# Shaping a minibinder for a DUF3291 domain

How does a small protein grip a surface where oily and charged groups lie side by side? This site on a DUF3291 domain-containing protein from Roseibium sp. RKSG952 sets phenylalanine-rich helices beside loops dotted with aspartates. A binder must cover the rings while finding partners for the polar groups it deprives of water. All structures and outcomes here are computed, and none has been checked by experiment.

The target sequence: MMDGYHVAQLNVSRPKYDLSDPRFFDFFQYVNRVNAAADRSPGFVWRHIDADAEPGYASVFPYPDVIANLSVWETVADLEDFVFKTVHKRVLVRGGEWFSAKAAGHSVMWRVAKGQLPTFGEAAARLEHLNMHGASEFAFDWDHARQMNANRQVI

The starting 81-residue binder: QFHFSYKMKMRILKRIRKKLRNTDDIKLIVKLFRHLIAIYRMLDEESETASKKRKKQLKENKKIIKKLFKLVIKKLKEHYS

Backbone model:
């Protein structure tokens, strides 16, 4: 665990259909359960709930129905537990029913100082860096995050 | 975690309204009705922890859904009458 830091996470999901399409019925049934699971999860710090604030994700992600989620967690392990060990996993497993290529969309993590909250502009820069340069301390993915945790536990 | 902006919620509801107005297919009407119920439940639960501003926006979205429920009922009555 890195003292003085939290972990920020951005996930971007591109719907395969218009969100008014009833093929999203089951997805909308999951939304509240997933959000409630996050709220009660150990290590949850914050999530961005003013997504239409300027300059919101609409200026960063120009697609009209893109779903962008930005949150902060105390540790990578806490975030991992929420993502893969709660009802959120059911959405990941079924993601291909609702979201285009790479099922879960695009995801990036980075460290933020405790008490700092990221913006969508910062999140987009981290995602771009991950995509252009691969995983690093500046911007990392789940493979890198698991490698960091395994190395830390060994030592 | 999933968050839908006020504008996105409004777009979804406007598109559902358009679909309801333009169909007599009972199977589609029932599917859209179920979809509206899921959205309503999502908005209702979100409002329990929302800020004052967000609660006002959610109340407006729910009012639109209630009007769409009335449209669904009208179309179902016309089909079965």
């Amino acid at each position: 665990m890195m003292d003085g830091y939290h972990v920020a996470q951005l996930n971007v999901s591109r719907p395969k259909y218009d969100l008014s399409d009833p093929r999203f019925f089951d997805f909308f049934q999951y939304v509240n359960r997933v959000n409630a699971a996050a709220d009660r999860s150990p290590g949850f710090v914050w999530r961005h709930i003013d997504a239409d604030a300027e300059p919101g994700y609409a200026s960063v992600f120009p697609y009209p129905d893109v779903i962008a989620n930005l949150s902060v967690w105390e540790t990578v392990a806490d975030l991992e537990d929420f993502v893969f060990k709660t009802v959120h996993k059911r959405v990941l497993v079924r993601g291909g029913e609702w979201f285009s290529a790479k099922a879960a969309g695009h995801s990036v993590m980075w460290r933020v100082a405790k008490g700092q909250l990221p913006t969508f502009g910062e999140a987009a820069a981290r995602l771009e860096h991950l995509n252009m340069h691969g995983a690093s301390e500046f911007a990392f993915d789940w493979d890198h995050a698991r490698q960091m945790n395994a190395n830390r536990q060994v030592i | 975690q999933f968050h839908f902006s006020y504008k996105m919620k409004m777009r979804i509801l406007k598109r559902i309204r358009k679909k309801l107005r333009n169909t007599d297919d009972i199977k589609l009407i029932v599917k859209l009705f179920r979809h509206l119920i899921a959205i309503y439940r999502m908005l209702d639960e979100e409002s329990e922890t929302a800020s004052k501003k967000r609660k006002k926006q959610l109340k407006e979205n729910k009012k639109i859904i209630k009007k769409l429920f009335k449209l669904v009922i009208k179309k179902l009555k016309e089909h079965y009458s």

The binder meets the target mainly through its N-terminal loop and first two helices. Each candidate is made from, and compared with, the best so far, our working design. Target residues are always introduced as such; the rest are the binder's.

## 1. I12L

Problem: If we make I12L in helix 1, do we lose affinity?

Solution: Yes, predicted affinity falls. Leucine lies against target L19 and S20 just as isoleucine does, but F4 loses touch with target F27 and V31. Moving the side chain's branch point may shift how the binder sits.

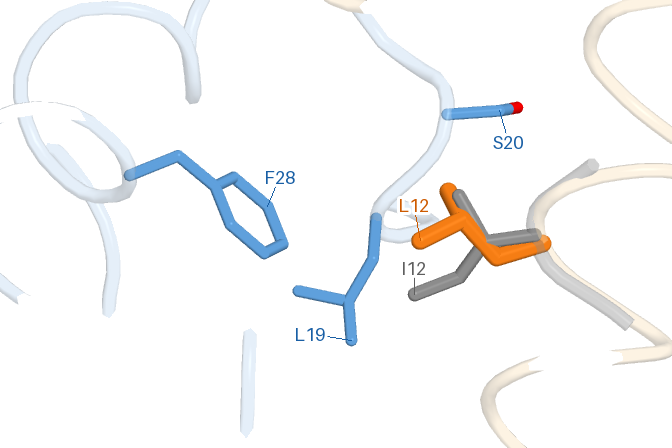
I12L near target L19, S20 and F28, with the old side chain gray, the new one orange and target residues blue. Only one of the repeated predictions is pictured each time, with dashes for its possible hydrogen bonds; the text goes by what most predictions agree on, which may be fewer bonds.

## 2. Q1E and F4T

Problem: Should we consider Q1E with F4T, both in the N-terminal loop, a downgrade?

Solution: Yes, a large predicted downgrade. F4 nestles among target F27, F28, V31 and I67, whereas threonine only grazes target Y57. Glutamate at position 1 loses the contact with target F82. Vacating a hydrophobic patch is a plausible cause, though neither substitution is tested alone.

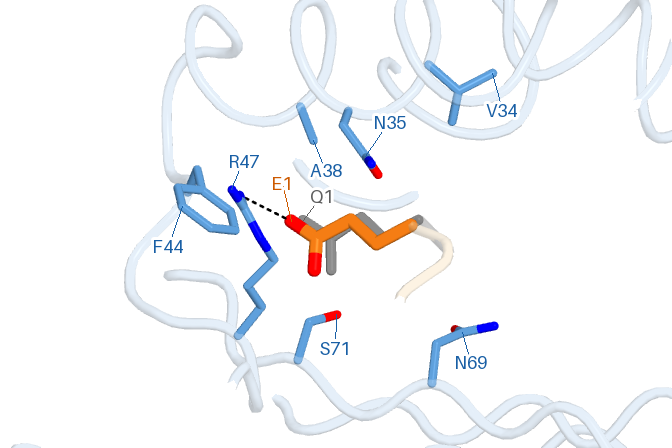
Q1E among target residues including A38, R47 and N69.

## 3. H35E

Problem: Does H35E in helix 2 improve, impair or maintain binding?

Solution: It is predicted to impair it. Histidine hydrogen-bonds to the backbone of target L19 and touches target S20, P22, F24 and F28. Glutamate keeps only the last contact. A carboxylate is costly to strip of water and probably suits this largely nonpolar patch poorly.

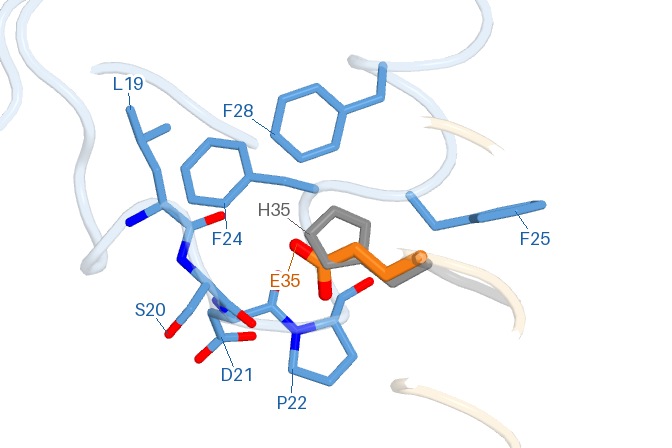
H35E beside target L19, S20, P22, F24 and F28.

## 4. K19E

Problem: If we reverse a charge in helix 1 with K19E, does affinity suffer?

Solution: Yes, modelled affinity drops. Lysine hydrogen-bonds to target S20, while glutamate finds no lasting partner. With target D18 and D21 in the same stretch, another negative charge is probably unwelcome.

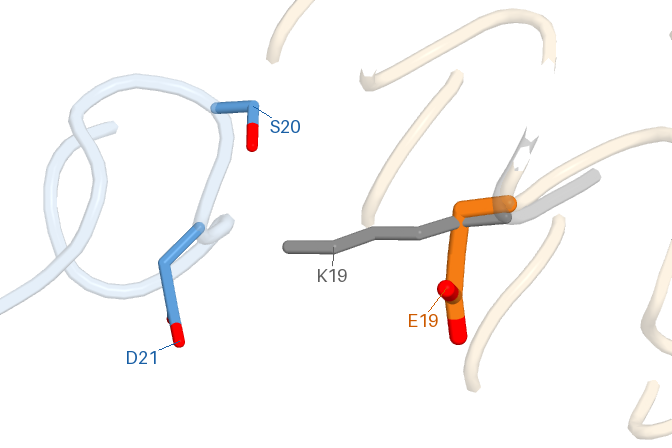
K19E beside target S20 and D21.

## 5. L28I and K31F

Problem: Is the helix 2 pair L28I and K31F a step down from the working design?

Solution: Yes, a computed step down. Position 28 gives up a glancing contact with target P22, and phenylalanine at 31 rests on that proline as lysine already does. The ring finds no new partner, but the contacts do not clearly explain the loss.

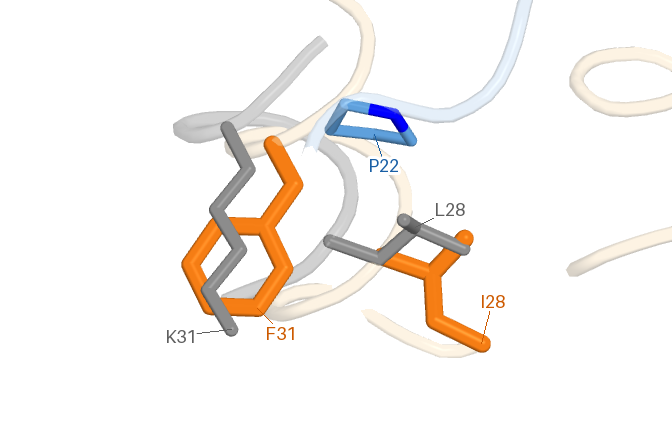
K31F and L28I around target P22.

## 6. Q1R

Problem: What should we expect Q1R to do to binding?

Solution: Binding is predicted to weaken. Arginine gains a salt bridge to target D39 and contact with target F44, but leaves target F82 and brings its positive charge close to target R47. Repulsion and lost packing may outweigh the new ion pair.

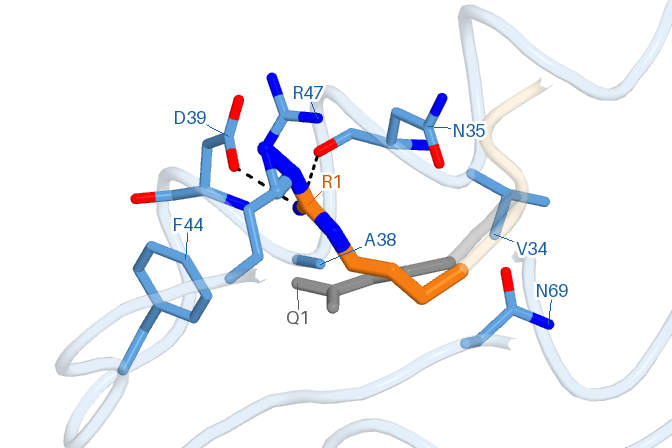
Q1R near target A38, D39, F44 and R47.

## 7. Q1M

Problem: If we make Q1M, do we lose affinity?

Solution: No, we gain predicted affinity, and this candidate becomes the working design. Methionine keeps glutamine's contacts with target A38, R47 and F82 and its backbone hydrogen bond to target N69, then adds packing against target N69, S71 and W73. A flexible, nonpolar chain seems to fill this pocket better than a polar or charged one. Elsewhere, the salt bridge to target D18 passes from R15 to K19.

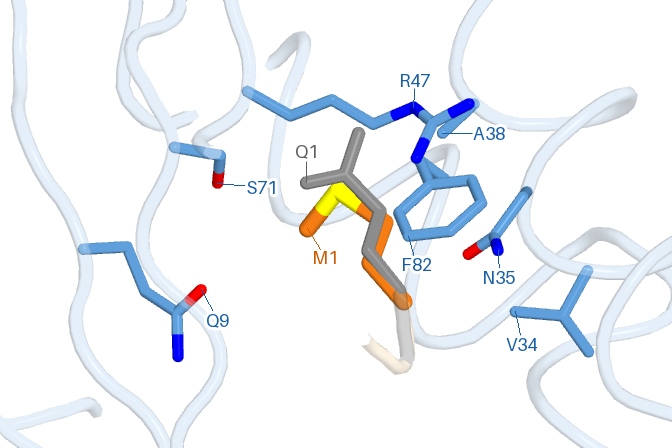
Q1M among target residues including A38, R47, S71 and F82.

## 8. F4Y and A38Y

Problem: Would F4Y in the loop with A38Y in helix 2 count as a downgrade?

Solution: Yes, a severe predicted downgrade. In the working design, F4 sits among target L19, F27, F28 and I67, and A38 lies against target F25. The candidate cannot be placed reliably, so its contacts are unknown. A buried hydroxyl at 4 or crowding at 38 could be responsible.

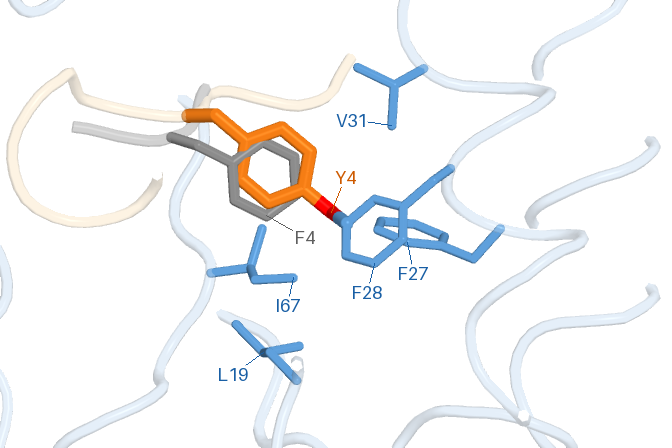
F4Y with target L19, F27, F28, V31 and I67.

## 9. M8Q and H35L

Problem: Do M8Q in helix 1 and H35L in helix 2 improve, impair or maintain binding?

Solution: They improve modelled binding, and both join Q1M in the working design. Where M8 only brushes the surface, glutamine hydrogen-bonds to target Y57 and the backbone of target V66. Leucine at 35 gives up histidine's hydrogen bonds but keeps target S20, P22 and F28, trading target F24 for F25. Each substitution appears to suit its surroundings, one polar and one oily, and we cannot divide the credit.

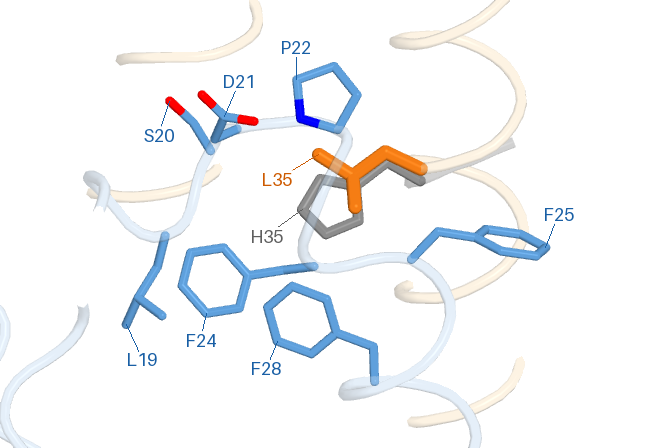
H35L beside target S20, P22, F24, F25 and F28.

## 10. Y6F and A38L

Problem: If we combine Y6F in helix 1 with A38L, does affinity fall?

Solution: Yes, predicted affinity falls sharply. Position 6, previously without a stable contact, gains a backbone hydrogen bond to target D52. Leucine at 38 reaches beyond target F25 to F28 and Q29. These added contacts do not explain the loss. Both candidates that enlarge A38 fare very badly, suggesting limited room, although each carries a second substitution.

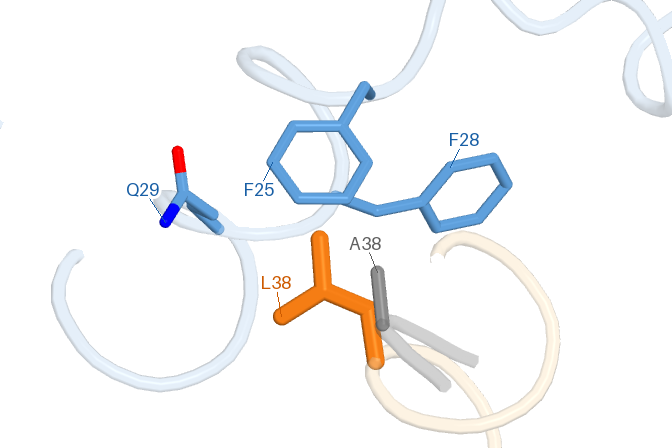
A38L facing target F25, F28 and Q29.

## 11. R15T and K31W

Problem: Should R15T with K31W rank below the working design?

Solution: Yes, the prediction is a downgrade. From helix 1, R15 forms a salt bridge with target D65 and leans on target D18 and S20; threonine keeps only the serine contact. Tryptophan at 31, like lysine, meets just target P22. The lost charge pair may matter, but so may the ring at 31.

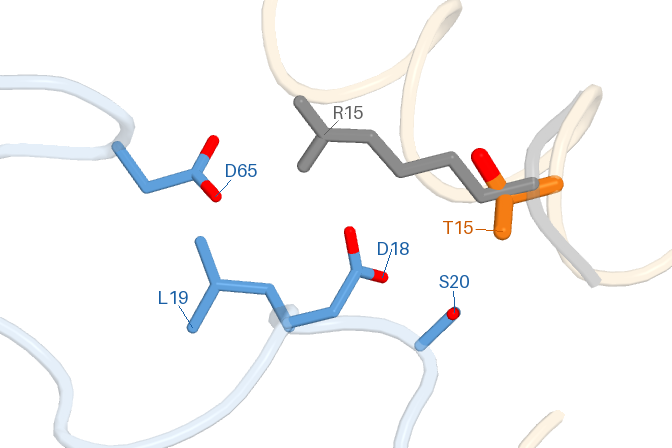
R15T near target D18, L19, S20 and D65.

## 12. L58D

Problem: How would you expect L58D in helix 3 to affect binding?

Solution: It greatly impairs computed binding. Neither residue holds a contact with the target, yet H3 loses hydrogen bonds to target H48 and Y57. Aspartate is charged and a poor helix former, so it may disturb the fold that supports the interface.

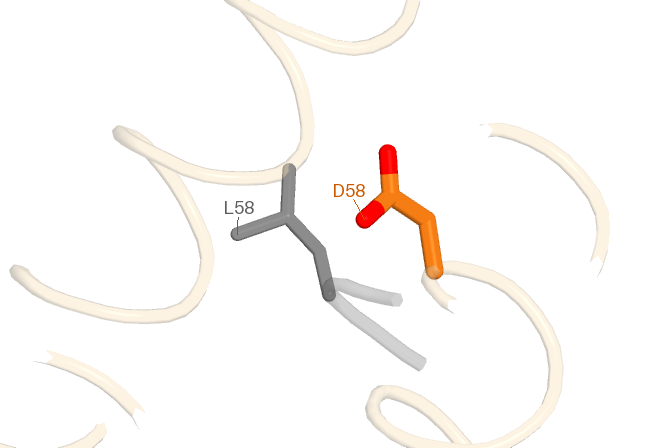
L58D, with no target residue near enough to draw.

## 13. R34V and M42Q

Problem: If we make R34V and M42Q in helix 2, do we give up affinity?

Solution: Yes, affinity is expected to fall. Valine preserves arginine's contact with target F25. Glutamine adds a hydrogen bond to target N32 but loses methionine's packing against target F28. That may be a poor trade, or valine's branched shape may weaken the helix.

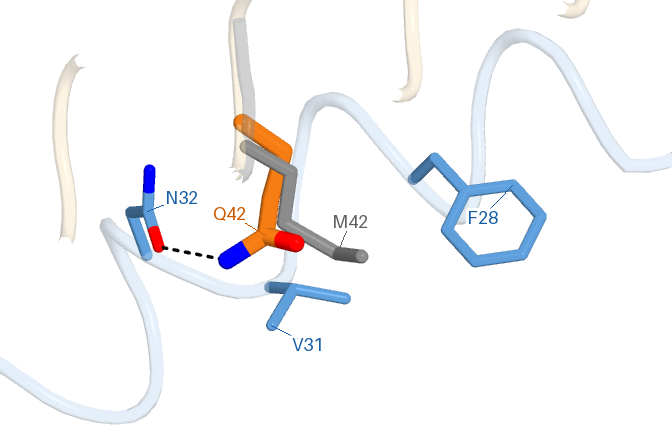
M42Q beside target F28, V31 and N32.

## 14. R15G and L35V

Problem: Is the candidate with R15G and L35V a downgrade?

Solution: Yes, by prediction it is. Glycine loses the salt bridge to target D65 and scarcely reaches target S20. Valine at 35 retains target P22, F25 and F28 but lets go of target S20. Shorter reach at either position could contribute, as could glycine's tendency to loosen helices.

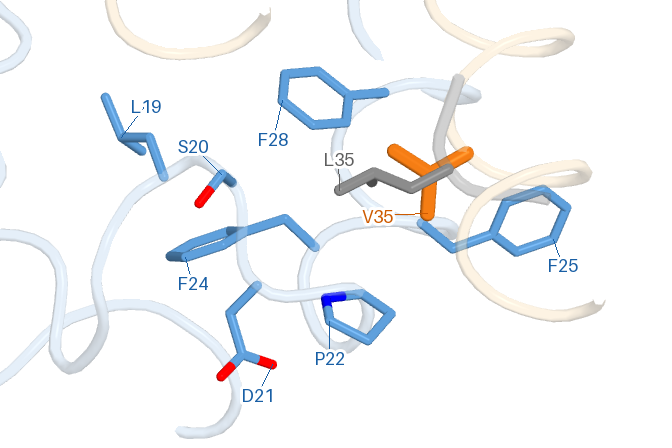
L35V near target S20, P22, F25 and F28.

## 15. H3N

Problem: Does H3N in the loop strengthen, weaken or maintain binding?

Solution: It roughly maintains predicted binding, and the working design keeps H3. Asparagine preserves the hydrogen bonds to target H48 and Y57, adds one to target R47, and shifts its packing to target I49. The retained bonds involve backbone atoms, which may help explain why either polar side chain serves.

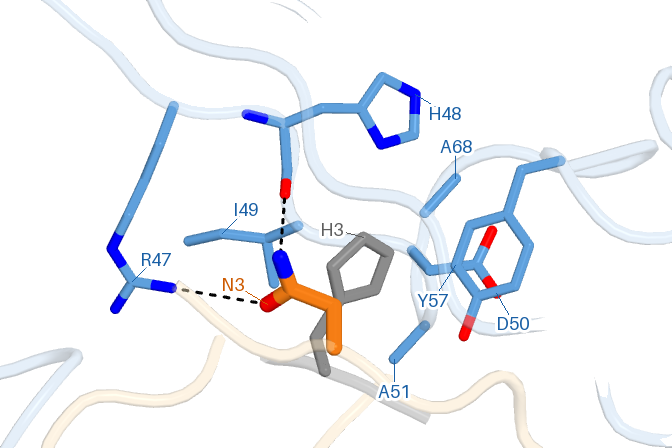
H3N among target R47, H48, I49 and Y57.

## 16. E45D

Problem: If we shorten a helix 2 side chain with E45D, do we lose affinity?

Solution: No, modelled affinity is about the same, and E45 stays. Both acids hydrogen-bond to target N32, and aspartate also rests against it. Either length apparently spans the gap.

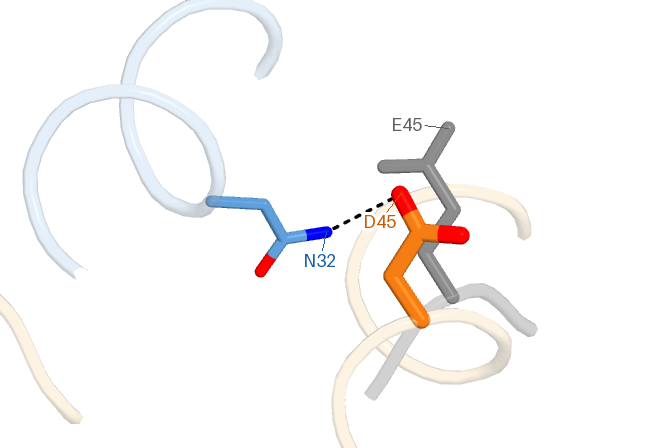
E45D beside target N32.

## 17. S5L and I16M

Problem: Should we regard S5L in the loop with I16M in helix 1 as a step down?

Solution: No, the prediction is essentially a lateral move, and neither is carried forward. Unlike serine, leucine at 5 settles against target D50, G56, Y57 and A58, while position 16 stays on target S20. Meanwhile H3 loses its hydrogen bond to target H48 and its packing against target Y57, so gains and losses may cancel.

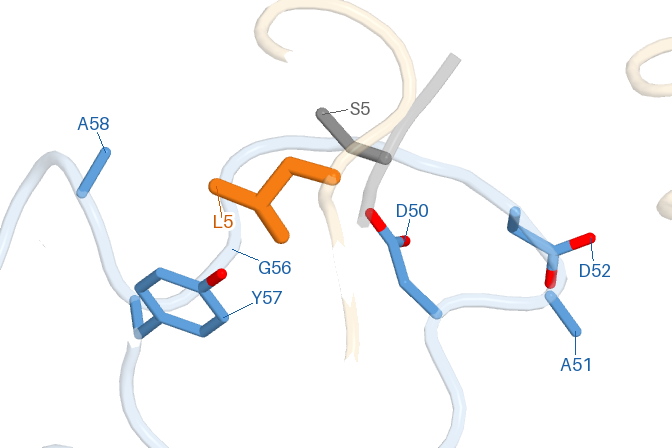
S5L near target D50, G56, Y57 and A58.

## 18. I16V

Problem: Does I16V improve, impair or maintain binding?

Solution: Computed binding is about level, so the working design stands. Valine touches target S20 as isoleucine does, suggesting that the extra carbon contributes little here.

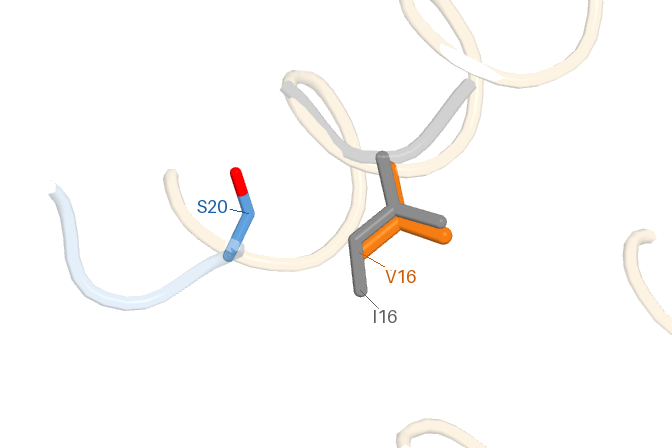
I16V beside target S20.

## What this target wants

The best design overall carries Q1M, M8Q and H35L. It is predicted to bind far better than the starting design, with a confidently modelled interface.

Its sequence: MFHFSYKQKMRILKRIRKKLRNTDDIKLIVKLFRLLIAIYRMLDEESETASKKRKKQLKENKKIIKKLFKLVIKKLKEHYS

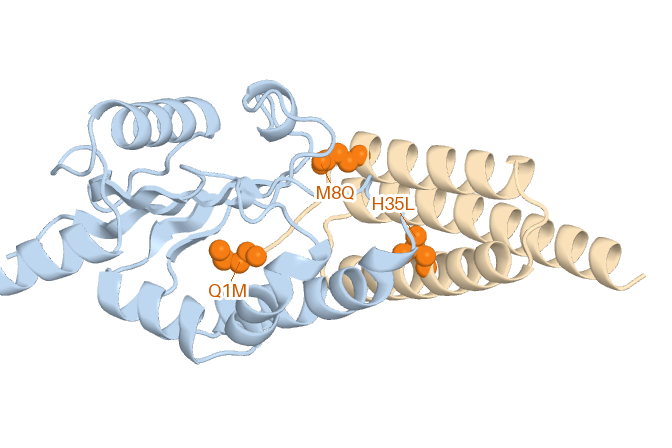
The final complex, with the target pale blue, the binder pale orange and the substituted side chains as orange spheres.

The predictions favor an N-terminal loop anchored by hydrophobic side chains. Methionine at 1 reaches target W73 and F82, while F2 and F4 cover the nonpolar surface around target F27. Position 3 accepts histidine or asparagine as a hydrogen-bonding partner.

Along helix 1 they favor isoleucine over leucine at 12, together with polar partners for the target's loops: Q8 for target Y57 and V66, and positive R11, R15 and K19 for target D65 and D18. On helix 2, nonpolar L35, A38 and M42 cover the patch around target F25 and F28. Support for the choices at 4, 8, 15, 38 and 42, and for leucine at 35, comes from paired substitutions and is less certain.

Positions 16 and 45 tolerate conservative changes. The predictions argue against charge at 1 and acids at 19, 35 or 58, and more tentatively against replacing F4, enlarging A38 or putting an aromatic ring at 31.